# GntR-type HTH domain: a nanobody at the acidic helix and nearby loops

The target is a GntR-type helix-turn-helix domain from Actinomycetes. Proteins of this family are bacterial transcription regulators that bind DNA. The binder is a nanobody, a single antibody domain whose loops CDR1, CDR2 and CDR3 do much of the contacting. Residues are numbered sequentially along each chain, so binder numbers do not follow an antibody scheme.

Target sequence: MMEFDPTRPKWQQIADVIRQRIASGEYPARHLVSEVRLESEFGVARTTVRKATAELRDEGLIVTTRGMGSFVSDRNPPEGERQGAE

Starting nanobody: EVQLVESGGGLVQPGGSLRLSCAASGVTFNALYAGWFRQAPGKGREFVATHSIRGGKERTNYADSVKGRFTISRDNAGNSVYLQMNSLRAEDTAVYYCLFSARDSSDGGRPYLYWGQGTQVTVSS

This is the structural model for those sequences.
């Protein structure tokens, strides 16, 4: 269980941890960002986790697919649009 | 193809200042999120500062280790992000990378992450 700084909102600290994991590669492209696992890992209410993930979604760091969950955003758009390009 | 190019790194004495720039080349896009991350020798890449626009309002966030010393900003076009680094310390020595998150209009507005190649910052007497 993570120790939180009591002078800062927990959701902000959780978001910072997730940003760090994305930066380090611990959470690669398309990594599932599970709210249930985060709730258990950080020992916080689901609503606190949802505040953190909502911020990350607004920032484009994760994307939510209806019925599938939230995932770390892909790197660069796919390059399959061009055929025969050198 | 979008490439991010960092510049402004170099050697500076403790207490000094540097201003890093990160520019997108090839296209103009509206970044949702711009940030700076750094990697010191033998360590993982760590979060430094982020800038985003939420509901038309700017939001900035800083790692505790840089609060009050570093300032992130963007130009009006949104293609460039800057990191003003003041009161530099030896522990700020690292390769600094910029990150943009931006939506691709040709892909239904799906967000993608774009990383720069890095610029070296060395703080040494």
């Amino acid at each position: 269980m993570m120790e939180f700084d009591p002078t800062r909102p927990k959701w902000q600290q959780i978001a910072d941890v997730i940003r760090q994991r994305i930066a380090s590669g611990e959470y690669p492209a398309r990594h599932l960002v599970s709210e249930v696992r985060l709730e258990s890992e950080f020992g916080v209410a689901r609503t606190t986790v949802r505040k953190a993930t909502a911020e990350l979604r607004d920032e484009g760091l994760i994307v939510t697919t209806r019925g599938m969950g939230s995932f770390v955003s892909d790197r660069n758009p796919p390059e399959g649009e061009r055929q025969g390009a050198e | 193809e979008v490439q991010l190019v960092e510049s402004g790194g170099g050697l500076v004495q403790p207490g000094g200042s540097l201003r890093l720039s990160c520019a997108a080349s090839g296209v103009t896009f509206n970044a949702l999120y711009a940030g700076w991350f750094r990697q010191a020798p033998g360590k993982g890449r760590e979060f430094v500062a982020t800038h985003s626009i939420r509901g038309g309002k700017e939001r900035t966030n800083y790692a505790d280790s840089v609060k009050g010393r570093f300032t992130i900003s963007r130009d009006n076009a949104g293609n460039s992000v800057y990191l003003q680094m003041n009161s530099l310390r030896a522990e700020d020595t690292a390769v600094y990378y910029c990150l943009f998150s931006a939506r691709d209009s040709s892909d239904g507005g799906r967000p993608y992450l774009y990383w720069g190649q890095g610029t070296q910052v060395t703080v040494s007497s």

The site combines helical and loop surfaces. One helical stretch offers Asp16, Arg19, Gln20 and Ala23. Another carries the acidic residues Glu55, Asp58 and Glu59, and runs into Gly60 and Leu61. Val63 lies on a strand just beyond, and the loop residues Ser73, Asp74, Arg75 and Asn76 complete the surface. The site therefore mixes strong negative charge, some positive charge and a few small greasy patches.

In the starting model, CDR1 and CDR2 face the acidic helix, CDR3 reaches from Glu59 to Asn76, and framework residues lie along Gln20 and Ala23. Both the structures and the rankings below are computed; nobody has measured this binding. Each design is compared with the incumbent, the best design so far, and takes its place only if it is predicted to bind better.

## CDR3 along Gly60 and the Asp74 loop

The first design is p.Ser101Asn. In the incumbent, binder Ser101 uses its side chain to hydrogen-bond to the backbone of target Glu59 and Gly60, and it also rests against Gly60. The replacement is a poorer predicted binder, so the starting nanobody stays. The model gives no reliable placement for Asn101, so its contacts cannot explain the result. One possibility is that the larger side chain fits less easily beside Gly60.

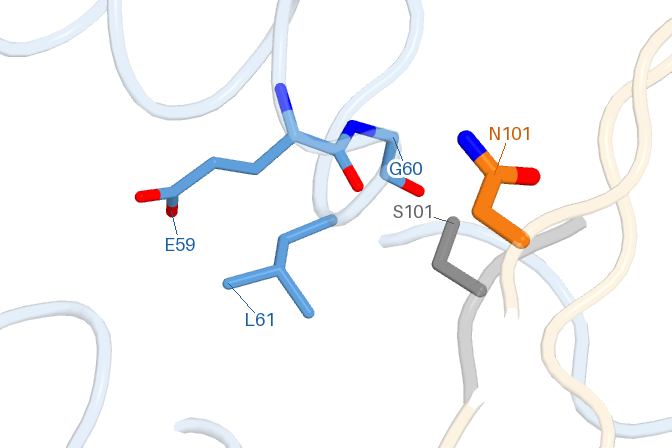
Close-up of p.Ser101Asn with target residues Glu59, Gly60 and Leu61 in blue, the old side chain in gray and the new one in orange. Here and below, any dashes link polar atoms that lie close in one sampled model; some don't hold up in repeat predictions, and the text doesn't count them.

Next comes p.Leu113Glu. Leu113 of the binder covers target Leu61 and Ser73, while its backbone pairs with the backbone of Asp74 and Asn76. Predicted binding is far weaker with the replacement, and the incumbent is unchanged. Again the new side chain has no dependable position. The likely problem is charge: glutamate brings a negative group to a spot where leucine met a greasy neighbor, with the acidic Asp74 close by.

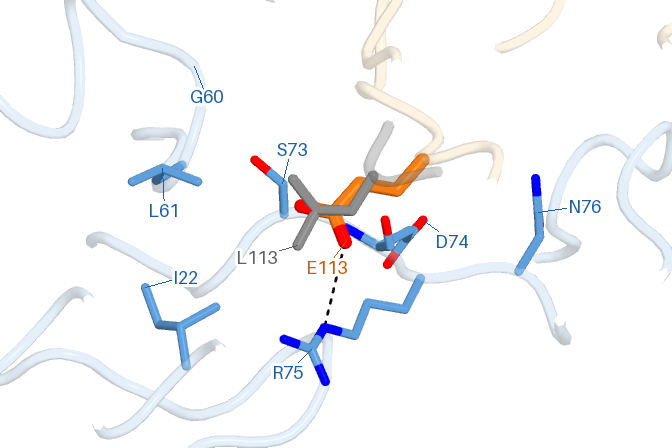
Close-up of p.Leu113Glu, with Leu61, Ser73, Asp74 and Asn76 among the target residues drawn.

The design p.Tyr112Met changes the neighboring CDR3 residue. Tyr112 lies against target Asp74 and Asn76. Computed binding stays about level, so the replacement is not carried forward. Met112 keeps its contact with Asp74 but loses the one with Asn76, while binder Leu113 gains contact with Arg75. Methionine is also large and fairly greasy, which probably lets it do much of the tyrosine's work.

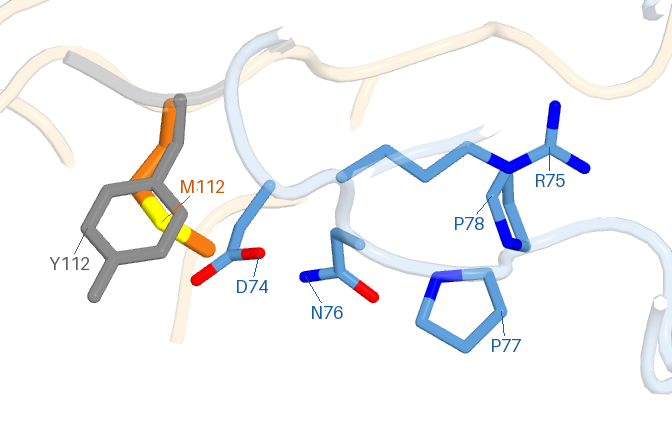
Close-up of p.Tyr112Met beside target residues Asp74, Arg75 and Asn76.

## CDR1 and CDR2 at the acidic helix

In p.Tyr33Ala, a large aromatic residue of CDR1 becomes a very small one. Tyr33 lies against target Glu59 and Leu61. The replacement is a better predicted binder and becomes the incumbent. Ala33 still touches Glu59 but no longer reaches Leu61. Binder Thr50 now rests against Glu59, whereas Arg54 loses its salt bridge with Glu55 and Asp64 comes near the like-charged Asp16. The gain may come from the smaller side chain making room for Thr50, although the other changes look neutral or unfavorable.

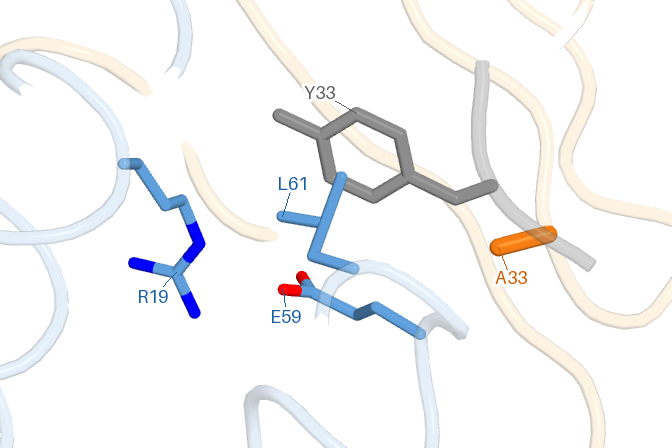
Close-up of p.Tyr33Ala with target residues Arg19, Glu59 and Leu61.

With Ala33 in place, p.Arg54Tyr tests CDR2. Arg54 lies along target Asp58 and forms a salt bridge with it. By the score this design is inferior, and arginine is kept. Tyr54 still lies against Asp58, and binder Ser101 gains a side-chain hydrogen bond to the backbone of Gly60. What disappears is the positive charge facing an acid, which is the probable reason for the loss.

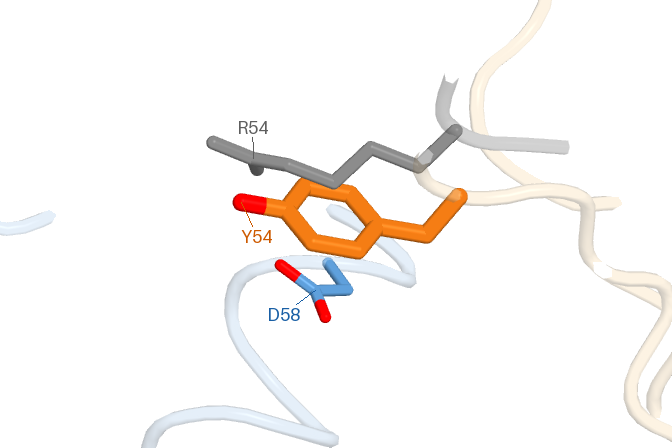
Close-up of p.Arg54Tyr at target residue Asp58.

## CDR3 near Leu61 and Val63

The design p.Leu99Lys puts a positive charge at the start of CDR3. Leu99 only grazes target Leu61. The replacement is predicted to bind worse, and the incumbent holds. Lys99 does gain a side-chain hydrogen bond to the backbone of Glu59. Meanwhile Ser101 loses its own bond to that backbone, and the backbone of binder Arg45 lets go of Gln20. The new bond probably does not repay what is lost around it.

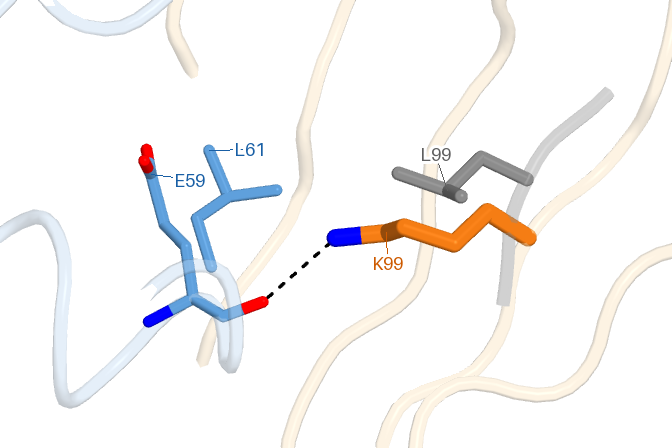
Close-up of p.Leu99Lys with target residues Glu59 and Leu61.

The replacement p.Leu113Glu is now tried again, this time on the incumbent with Ala33. Leu113 has the same role as before, covering target Leu61 and Ser73 and pairing through its backbone with Asp74 and Asn76. Computed binding goes down sharply, and leucine remains. Glu113 has no trustworthy placement here either. The smaller residue at position 33 does not make the acid acceptable, which fits the earlier inference about charge.

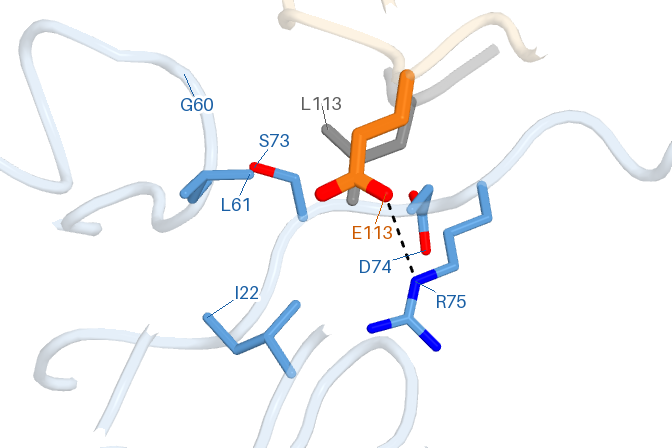
Close-up of p.Leu113Glu in the Ala33 background, with Leu61, Ser73, Asp74 and Arg75 among the target residues drawn.

In p.Pro111Ile, one greasy CDR3 residue replaces another. Pro111 lies against target Val63. The design is predicted to bind better, and it becomes the incumbent, now carrying both Ala33 and Ile111. Ile111 touches the same residue, Val63, and the contacts listed elsewhere do not change. They therefore do not explain the gain, though isoleucine's larger greasy side chain may cover Val63 more fully.

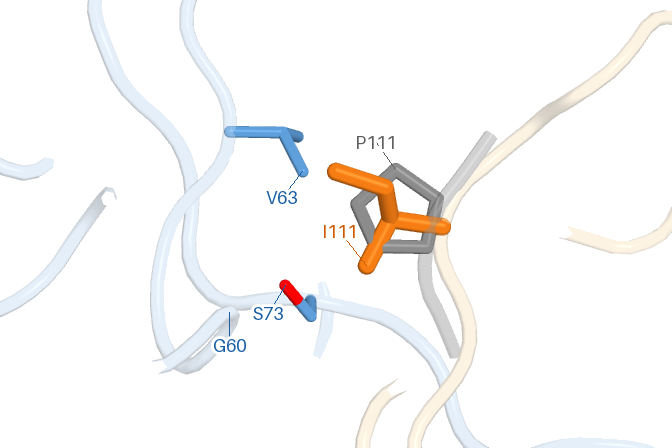
Close-up of p.Pro111Ile with target residues Gly60, Val63 and Ser73.

## The CDR1 edge and the end of CDR3

The design p.Leu32Glu changes a residue at the margin of the interface. Leu32 comes only just within reach of target Asp58. The replacement makes a poorer predicted binder, and the incumbent stays as it is. Glu32 has the same marginal contact with Asp58, so the contacts say little. A plausible reason is that a negative charge is unwelcome near an already acidic patch.

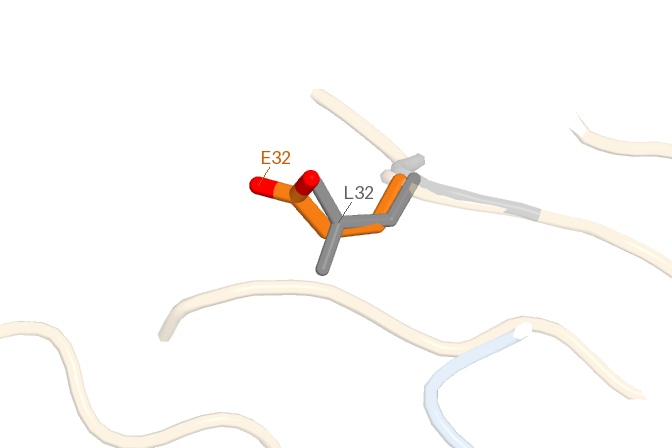
Close-up of p.Leu32Glu, where no target residue is close enough to be drawn.

At the other end of the site, p.Tyr114Ser shortens a CDR3 aromatic. Tyr114 lies against target Asn76. Predicted binding is much weaker, so tyrosine is retained. Ser114 has no lasting contact with the target, and neighboring Tyr112 also loses its hold on Asn76. Serine is probably too small to cover this part of the surface.

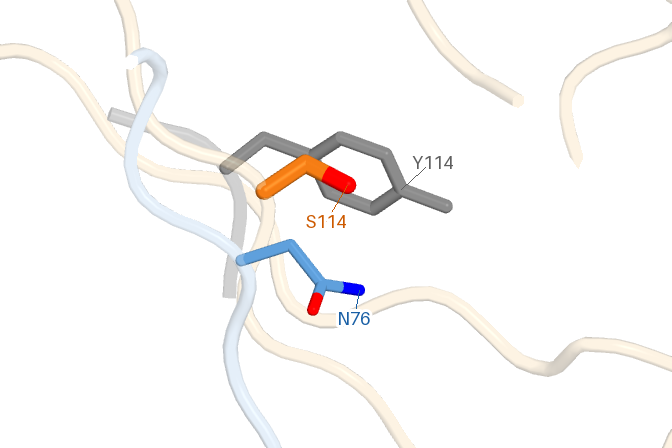
Close-up of p.Tyr114Ser at target residue Asn76.

## Around Glu59, Leu61 and Asn76

The design p.Thr50Gln lengthens a CDR2 side chain. Thr50 hydrogen-bonds to target Glu59 and rests against it. The replacement is predicted to bind far worse, and threonine stays. Gln50 keeps both interactions, but the surroundings suffer: Ser52 leaves Glu59, Asn61 loses its hydrogen bond to Glu55, and Asp64 loses its salt bridge with Arg8. The longer side chain probably disturbs its neighbors.

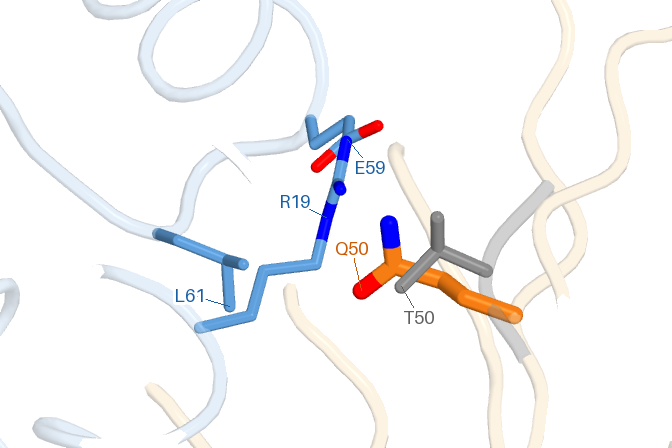
Close-up of p.Thr50Gln with target residues Arg19, Glu59 and Leu61.

In p.Leu99Tyr, the residue that grazes target Leu61 becomes a large aromatic. By the score the design is greatly inferior, and the incumbent is kept. On paper Tyr99 gains a lot, with a side-chain hydrogen bond to the backbone of Glu59 and firm contact with Leu61. Ser101 also bonds to the backbone of Gly60. However, the backbones of binder Arg45 and Phe47 both release Gln20, and Arg45 moves away from the like-charged Arg75. Tyrosine's bulk may be shifting the framework off its side of the site.

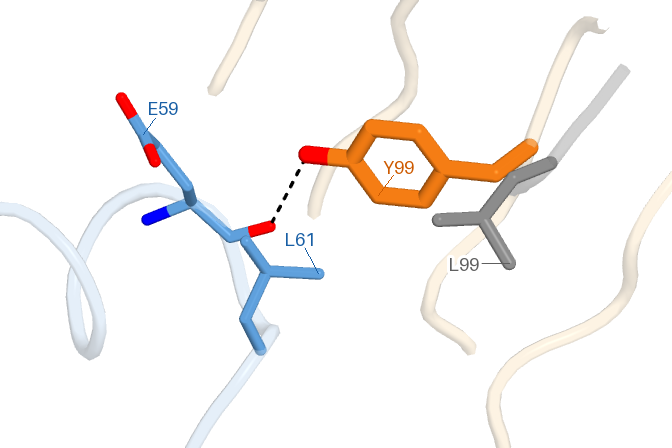
Close-up of p.Leu99Tyr with target residues Glu59 and Leu61.

The design p.Leu99Ile makes a much milder change at the same position, where leucine has only its slight touch on Leu61. Computed binding is essentially unchanged, and leucine is retained. Ile99 has no stable contact with the target, while the side chain of Arg45 gains a hydrogen bond to the backbone of Ala23. Isoleucine is similar to leucine in size and greasiness, which probably explains why so little changes.

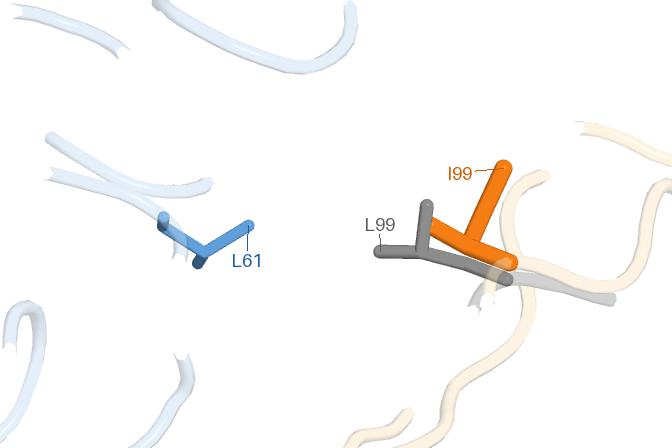
Close-up of p.Leu99Ile beside target residue Leu61.

Position 99 is charged once more in p.Leu99Arg, again in place of a leucine that only grazes Leu61. This is a far poorer predicted binder, and the incumbent does not change. Arg99 has the same slight touch on Leu61, but binder Thr50 and Ser52 both lose contact with Glu59. A large, positively charged side chain seems poorly suited here, even with acids nearby.

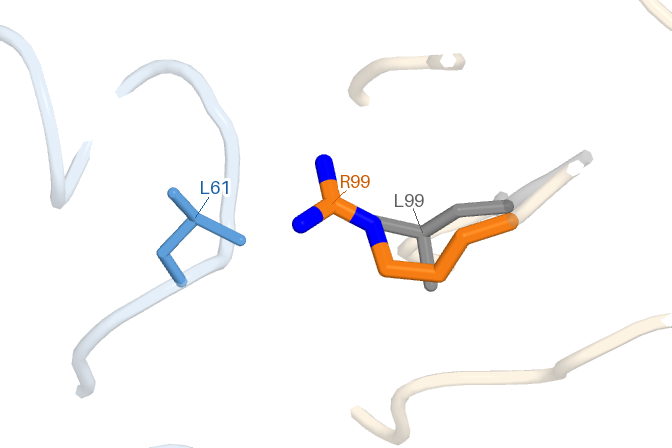
Close-up of p.Leu99Arg beside target residue Leu61.

The design p.Tyr114Trp exchanges one aromatic for another where Tyr114 covers target Asn76. Predicted binding is neither clearly stronger nor weaker, so tyrosine remains. Trp114 lies against Asn76 as well. Both side chains are broad and aromatic, which is likely what this position needs.

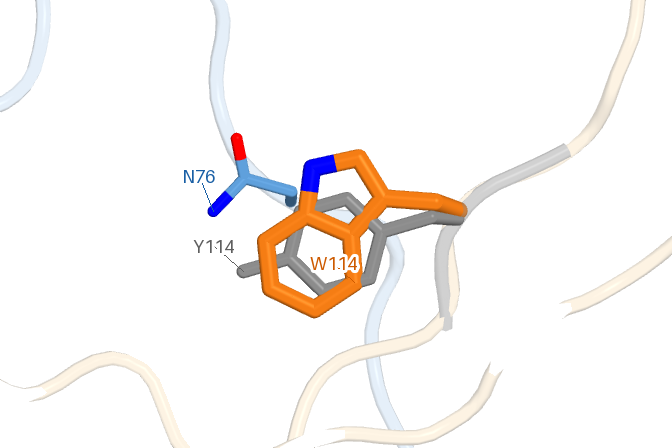
Close-up of p.Tyr114Trp at target residue Asn76.

In p.Thr50Asp, the CDR2 residue that bonds to and rests on target Glu59 gains a negative charge. Predicted binding is far weaker, and threonine is kept. Asp50 forms a salt bridge with Arg19 but now sits near the like-charged Glu59, and Ser52 loses its contact there. Repulsion from Glu59 probably outweighs the attraction to Arg19.

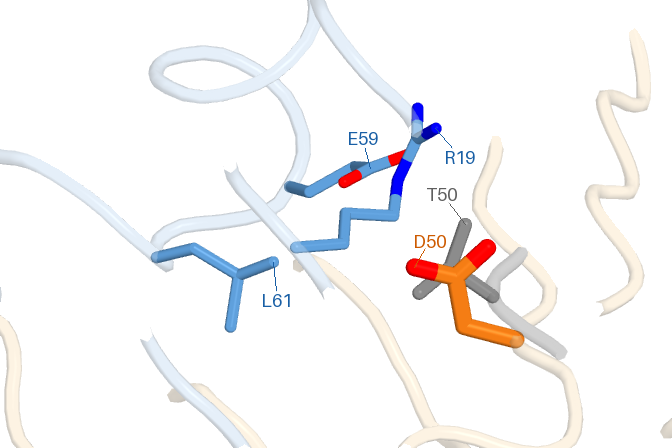
Close-up of p.Thr50Asp with target residues Arg19, Glu59 and Leu61.

The design p.Thr50Ser makes a small change at the same place, removing only a methyl group from the residue that holds Glu59. It is nonetheless predicted to bind far worse, and the incumbent stands. Ser50 still bonds to Glu59 and rests against it. Elsewhere the backbone of Phe47 loses its hydrogen bond to Gln20, and Arg45 moves away from Arg75. The missing methyl may matter, but these contacts do not fully account for so large a drop.

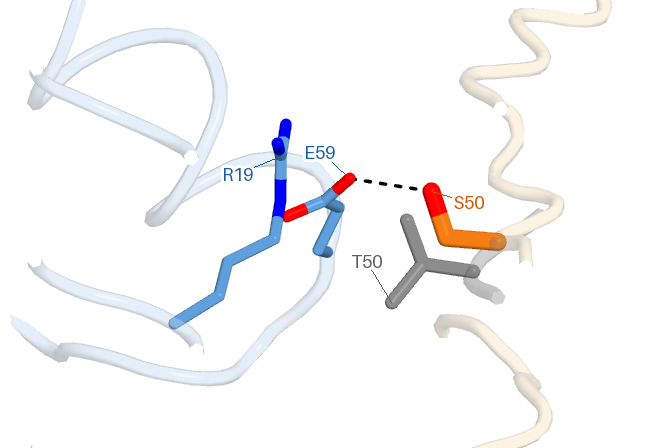
Close-up of p.Thr50Ser with target residues Arg19 and Glu59.

## The overall best design

The best design carries p.Tyr33Ala + p.Pro111Ile. It is a far better predicted binder than the starting nanobody, although its modelled interface is only moderately certain.

Final nanobody: EVQLVESGGGLVQPGGSLRLSCAASGVTFNALAAGWFRQAPGKGREFVATHSIRGGKERTNYADSVKGRFTISRDNAGNSVYLQMNSLRAEDTAVYYCLFSARDSSDGGRIYLYWGQGTQVTVSS

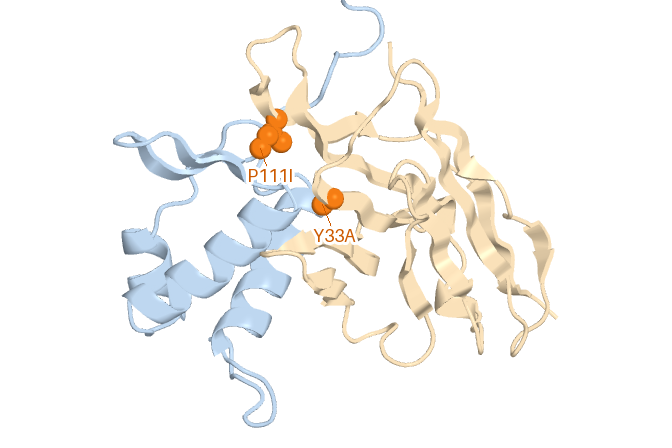
The whole final complex, with the target in pale blue, the binder in pale orange and the side chains that differ from the start as orange spheres.

## What this target wants from a binder

At the acidic helix, the predictions favor a small residue at binder position 33 and threonine at position 50, beside target Glu59. Position 50 is exacting: a longer, a shorter and an acidic side chain are all predicted to be much worse, even when contact with Glu59 remains. Arginine suits position 54, where its positive charge meets Asp58. Acid at position 32 is best avoided.

In the middle of the site, position 99 favors a medium-sized greasy side chain. Leucine and isoleucine rank alike, while lysine, arginine and tyrosine all lose ground, so a new hydrogen bond to the Glu59 backbone is no guarantee of a gain. Serine is preferred over asparagine at position 101, next to Glu59 and Gly60. Isoleucine is preferred over proline at position 111, against Val63.

Toward the Asp74 loop, position 113 wants a greasy residue over Leu61 and Ser73, and glutamate there is strongly disfavored in both backgrounds tried. Position 114 wants a broad aromatic over Asn76, either tyrosine or tryptophan, and not a small polar residue. Position 112 is more forgiving, since methionine does about as well as tyrosine.

The framework contacts with Gln20 and Ala23 are worth preserving too. Several weaker designs lose the bonds to Gln20, though other things change in them as well, so this remains a suggestion. In general, the predictions favor side chains that match the local charge and size without disturbing their neighbors.